# Side-chain changes in a minibinder against a Massilia protein

The target was a PEP-CTERM sorting domain-containing protein from Massilia, possibly a single domain of it.

Target sequence: MFKPSLLIASAAAACALATGAHAEPLSREFTYTGFYHVEGGQYLPNATLYGYFDSDDRNGDGRIELSEVTSFILNSQQYVGWCGPEVFMCGLFDFSYAPGSALNFHTAWSTDPWGEGVAGGSVISGVEAKEHSYWPGGSASYTLRWTEDTMLSMSPVPEPASYGMLALGLGVLALSARRRSRS

Starting binder: QYSKEEMLEFFEEYLEEVEDDEEKQKIIVSFMVMLGLVDVEELEEMAENSNDESEEVRDAYLEFLDENQ

Computed backbone of the complex, before any changes:
Amino acid sequence: MFKPSLLIASAAAACALATGAHAEPLSREFTYTGFYHVEGGQYLPNATLYGYFDSDDRNGDGRIELSEVTSFILNSQQYVGWCGPEVFMCGLFDFSYAPGSALNFHTAWSTDPWGEGVAGGSVISGVEAKEHSYWPGGSASYTLRWTEDTMLSMSPVPEPASYGMLALGLGVLALSARRRSRS
Amino acid sequence: QYSKEEMLEFFEEYLEEVEDDEEKQKIIVSFMVMLGLVDVEELEEMAENSNDESEEVRDAYLEFLDENQ
């Protein structure tokens, strides 16, 4: 009568953890095309900014705020999580997305300012994308400005194979957990 | 990656470490402005609450804004 076994509690806890999944993932590719190049003094109809974001839409309404973004890549640079080896600091300072192509973001990156040279960049959607470099004896900048003719193309990310790989990965983990608990 | 506030804090700490290097201070302030870490009102408050460093920062900020309009 005293001290019954607790082995069933471990299995129940594992099942309870699996039920905590959040709402729908939302991923979008986007491309801006056509910018005014400030330093060159001309419109570049073929200049592009290409980006991609992943998010967890917590309430499933298709509206994404900064805290829901899990990955944001712009021109091959990641702004959520690790910035990569070439960049000392980066951040995604602002983000919002809503149905009807309402996309807003602000990215920034910088190299280590302790060196003799420093470089950095900032992109404010709908306003400008800018990079600046300083080194002993000089500096350079490159600025693309949004215009009325700048076009946005946006599409969902087609991930059938990715979802398949995720499902396979989760299935392997679940089978492993069942085998371990048999003992 | 860093929040806006975390990057601002890093650059502010760096400014304290290089307080005797005027050229580097100007470069760092220019980056704080370019990255969107500070705006005009914040720089004006810094100028009112500080001495020599704030004047140079404010001048660099105003030139940067003028160039990027």

All structures and effects on binding described here were inferred by computation, not measured.

1. M7V+G36P was strongly disfavored by the calculation relative to the starting design, which remained the reference. The variant could not be placed reliably on the target. Binder M7, in helix 1, had rested on target M89 and F93, while loop residue G36 had grazed target H106. Valine's shorter reach or proline's constrained backbone could have been responsible.

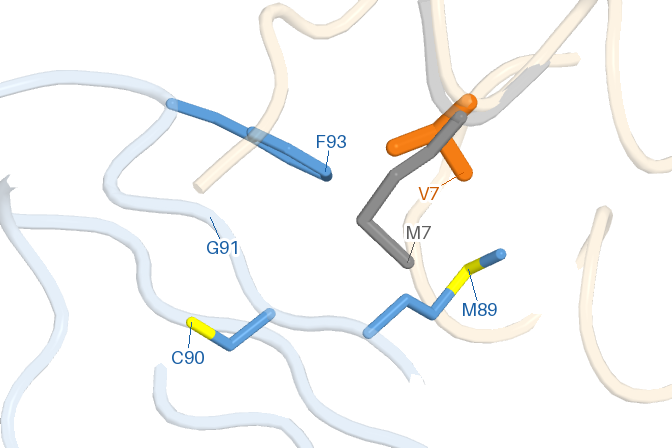
Binder change M7V near target M89, C90, G91 and F93, with the old side chain gray, the new one orange and target residues blue. Here and below, any dashes link polar atoms that lie close in one sampled model; the text counts only contacts that most of the models share.

2. F31M was predicted to strengthen binding and became the reference. In helix 2, methionine kept the phenylalanine's contacts with target V118, A119 and Y134 but left G120, and binder S30 came against Y134. A flexible hydrophobic chain may have fitted these strands more easily than a rigid ring.

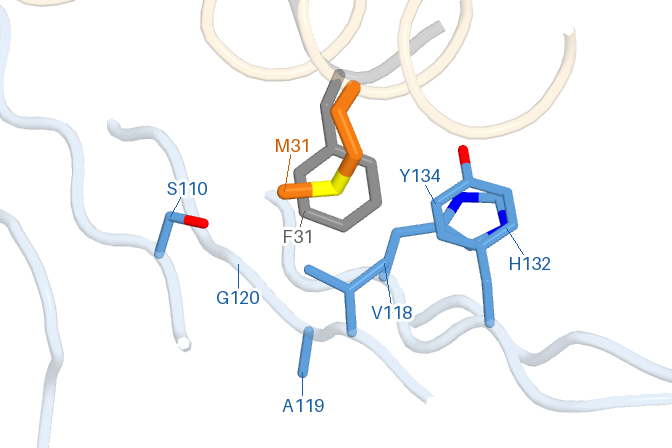
Binder change F31M beside target V118, A119, G120 and Y134.

3. S30Y+G36Y ranked far worse, and the binder adopted a different pose. Position 30 left target Y134 for M89, S110, P113 and V118, hydrogen-bonding to S110, while position 36 moved from the edge of target H106 onto H132. The original arrangement may have lacked room for one or both rings.

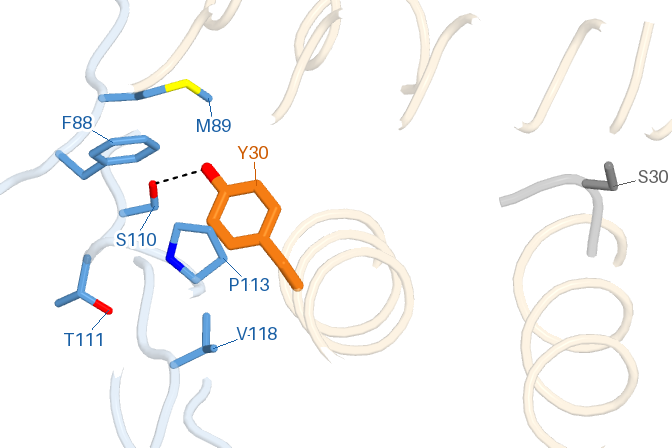
Binder change S30Y near target M89, S110, P113 and V118, with the old binder laid onto the new pose.

4. M34T left predicted binding about the same and was not kept. In helix 2, methionine had spanned target G120, G121, K130 and H132. Threonine retained only K130 but hydrogen-bonded to target Y134, while binder I27 reached target P136 and binder M31 and L35 met G120. These gains may have offset the lost packing.

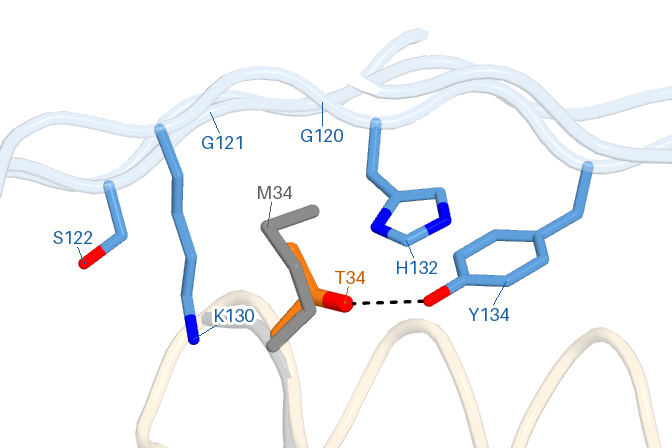
Binder change M34T near target G120, G121, K130, H132 and Y134.

5. I28K made binding much less likely, by the model, and no dependable pose emerged. Binder I28, in helix 2, had only brushed target P113, so lost contact was a poor explanation. The isoleucine may have supported the binder's own fold, or a charge may have been costly so near the interface.

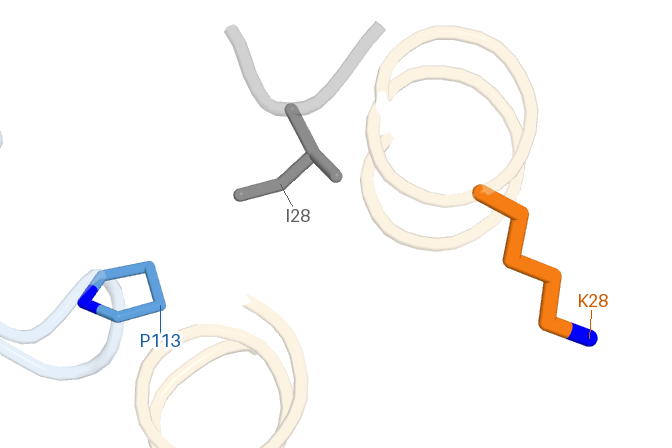
Binder change I28K near target P113, with the variant laid onto the earlier design's pose.

6. Y2M+I27Y ranked level with the reference, which stayed in place. Binder M2, in the N-terminal loop, still lay on target M89 and shared a backbone hydrogen bond with C90. Binder Y27 met target Y134 as isoleucine had, and binder M31 and L35 gained contact with target G120. Both positions appeared to tolerate an exchange between aromatic and nonaromatic side chains.

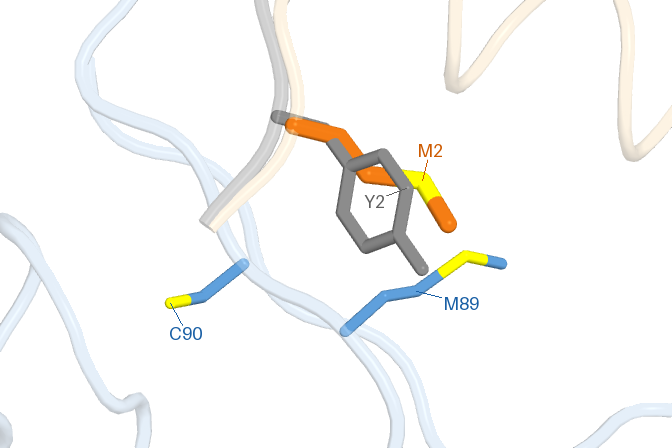
Binder change Y2M beside target M89 and C90.

7. E19K+E53I was favored by the calculation, and both changes entered the reference. Neither loop position touched the target consistently before or after, so contacts did not explain the gain. The binder and target were both acidic, and a less negative binder may have met less repulsion.

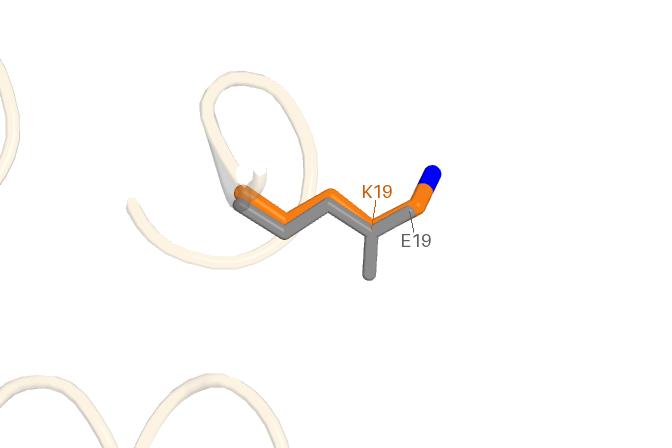
Binder change E19K, with no target residue close enough to be drawn.

8. Q25L+E44R was predicted to weaken binding greatly. The changes, in helices 2 and 3 respectively, made no lasting contact with the target, nor had the original residues. However, binder K24 lost its hydrogen bond to the backbone of target G115, suggesting an indirect disturbance.

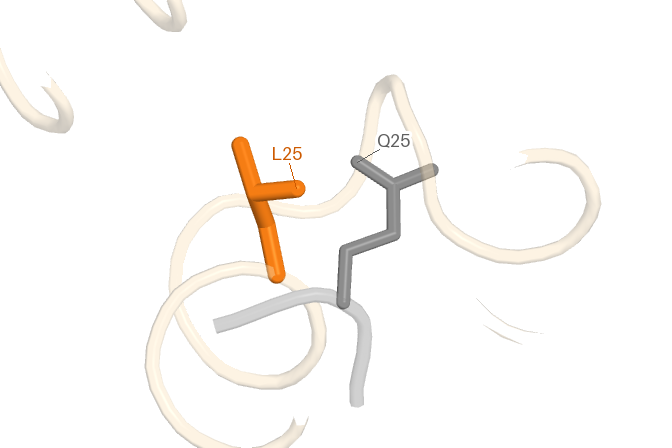
Binder change Q25L, with no target residue close enough to be drawn.

9. Q25L alone also ranked far below the reference. Position 25 again stayed off the target, and the bond from binder K24 to target G115 again disappeared. The leucine was therefore sufficient for a large predicted loss in this background, perhaps by shifting its neighbor in helix 2.

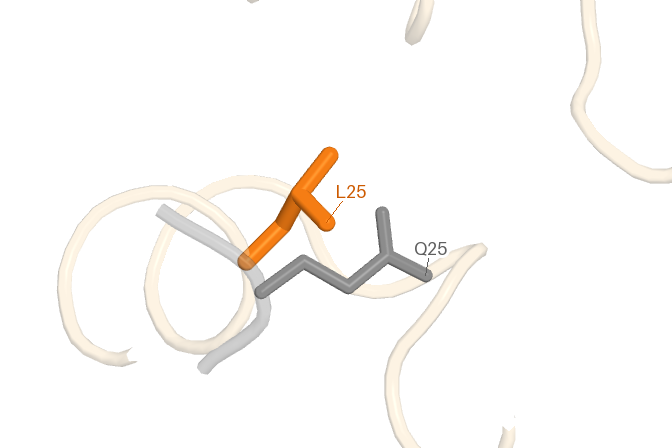
Binder change Q25L on its own, with no target residue near enough to be drawn.

10. Y2L+Q25L+F64Y was predicted to boost binding, and all three changes were carried forward. Binder L2 preserved the packing on target M89 and the backbone bond with C90. Positions 25 and 64, the latter in helix 4, had no persistent target contact. This time binder K24 kept its bond to target G115. The effect of Q25L evidently depended on its context, but neither companion change could be credited separately.

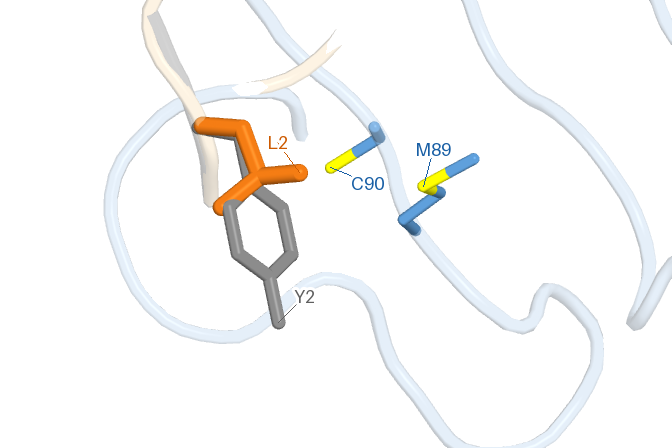
Binder change Y2L beside target M89 and C90.

11. The calculation disfavored F10W. In helix 1, tryptophan met the same target residues as phenylalanine: F88, M89 and P113. The contacts gave no clear reason for the decline, although the larger ring may have fitted this hydrophobic patch less comfortably.

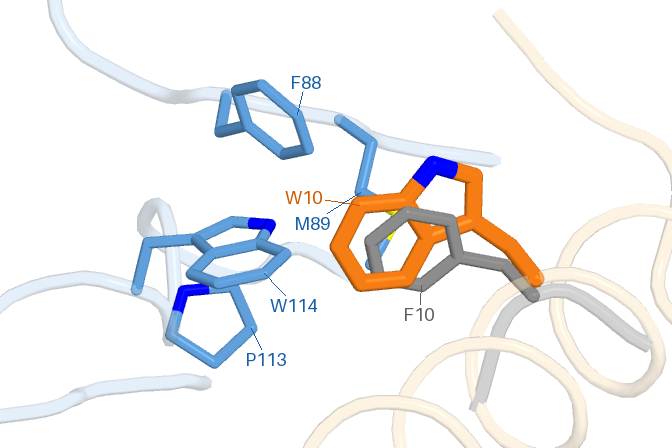
Binder change F10W among target F88, M89, P113 and W114.

12. With Q1L+K4V+E17Y, predicted binding diminished sharply. Binder Q1 had packed on target V80 and G81 and hydrogen-bonded to the G81 backbone through both its main chain and its side chain. Leucine kept only the packing on G81. In helix 1, V4 stayed on target F93 and Y17 on target W114, but binder M7 lost target C90 and binder S30 lost Y134. A loosened N-terminus was one plausible cause.

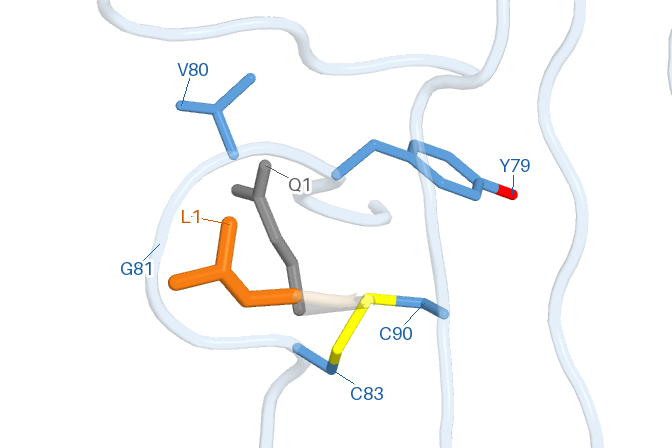
Binder change Q1L near target V80, G81 and C90.

13. Q1M+E17K+L35Y ranked much worse. Binder M1 kept the packing and main-chain bond of Q1 but lacked its side-chain bond to target G81, and K17 remained on target W114. In helix 2, Y35 retained leucine's backbone bond to target H106 and its packing on A108, G120 and G121, adding contact with S110 and a bond to the W109 backbone. Meanwhile, binder S30, M31 and M34 lost target Y134, A119 and G120, respectively. The bulkier ring may have displaced the helix, though its effect was not isolated.

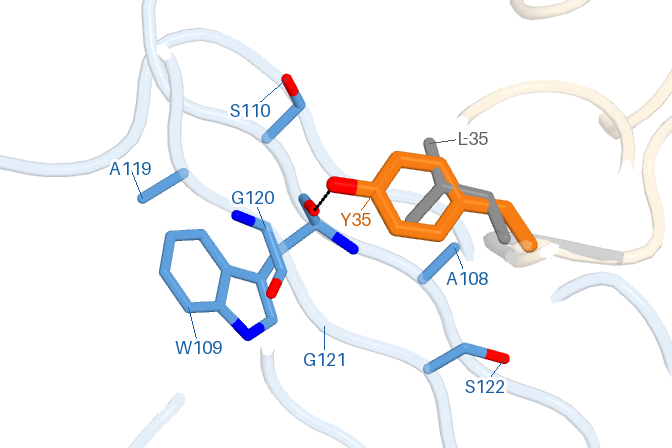
Binder change L35Y near target A108, W109, S110, G120 and G121.

14. E17A+K24D+L37V was far less likely to bind, by the model. Binder K24 had donated hydrogen bonds to the backbone of target P113 and G115, whereas aspartate, short and negatively charged, made no stable contact. Binder A17 still met target W114, and loop residue V37 still met target F93. Binder I28 gained target V118, but binder S30 and M34 lost Y134 and H132. The missing lysine bonds probably contributed, although the other changes shortened side chains too.

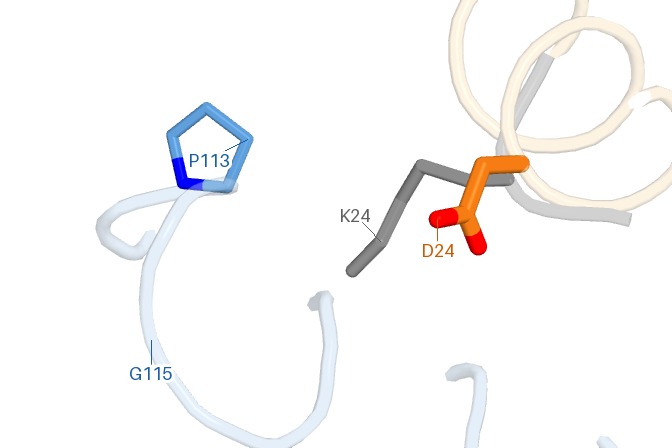
Binder change K24D near target P113 and G115.

15. Q1L+F10Y+M34T was predicted to weaken binding. Binder L1 packed on target V80, G81 and C90 but again lost the hydrogen bonds to G81. Binder Y10 kept the phenylalanine's partners, reached target W114 and bonded to D112. Binder T34 gave up target G120 and G121 while bonding to Y134, and binder I28 settled on target P113. Since M34T had been neutral in an earlier background, positions 1 and 10 were the likelier sources of the loss.

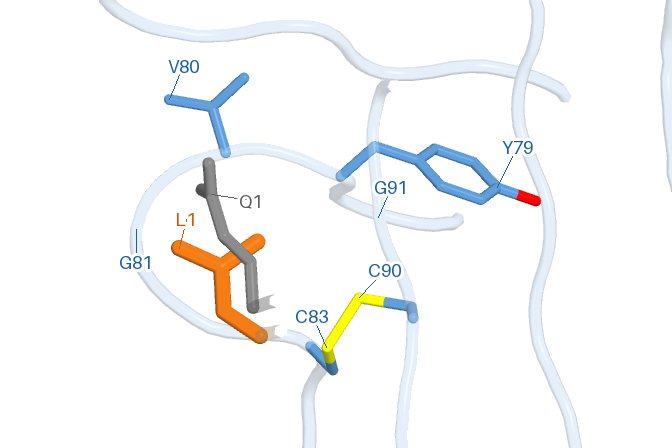
Binder change Q1L near target V80, G81, C90 and G91.

16. Y14L made little difference to the ranking and was not adopted. In helix 1, leucine still packed on target P113 and W114 but could not reproduce tyrosine's hydrogen bond to the P113 backbone. Hydrophobic contact appeared to be enough here.

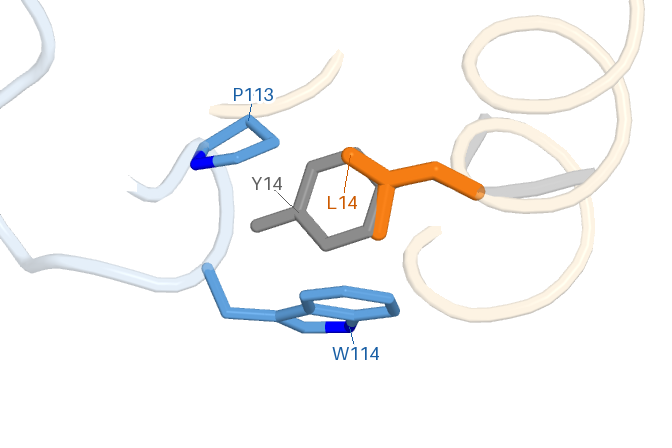
Binder change Y14L beside target P113 and W114.

The best design was variant 10, which carried Y2L+E19K+Q25L+F31M+E53I+F64Y. It ranked far better than the starting binder, and its interface was predicted with confidence.

Final binder: QLSKEEMLEFFEEYLEEVKDDEEKLKIIVSMMVMLGLVDVEELEEMAENSNDISEEVRDAYLEYLDENQ

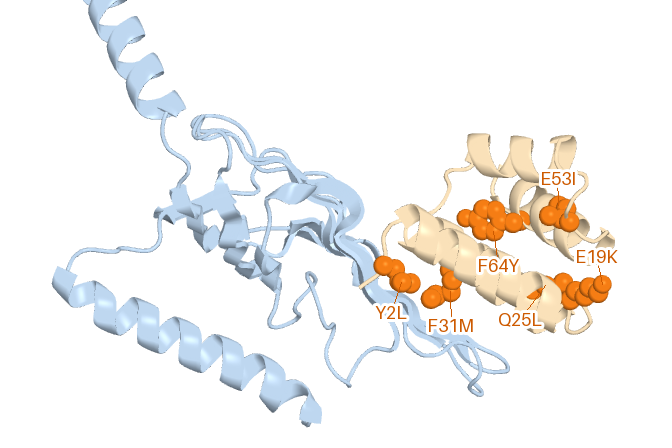
The whole final complex, with the target pale blue, the binder pale orange and side chains that differ from the start as orange spheres.

The predictions favored a largely hydrophobic interface secured by hydrogen bonds to the target's backbone. Binder M7, F10 and F11 covered target M89 and its surroundings, with phenylalanine preferred to tryptophan at position 10, while binder K4 and L37 rested on target F93. Along helix 2, methionine was preferred to phenylalanine at position 31, against target V118, A119 and Y134, and binder L35 covered target A108, G120 and G121. The best design also kept glutamine at position 1 and lysine at 24, whose side chains bonded to the target's loops, together with main-chain bonds from binder positions 2 and 35 to target C90 and H106.

The calculation tolerated several hydrophobic side chains at binder positions 2, 14 and 27, and either methionine or threonine at 34. It disfavored lysine at 28 and, without its companion changes, leucine at 25. Variants that replaced Q1, M7, K24 or G36, or put tyrosine at 30 or 35, also ranked worse, although each carried other changes. New contacts did not ensure a better prediction, and changes away from the interface could shift it in either direction.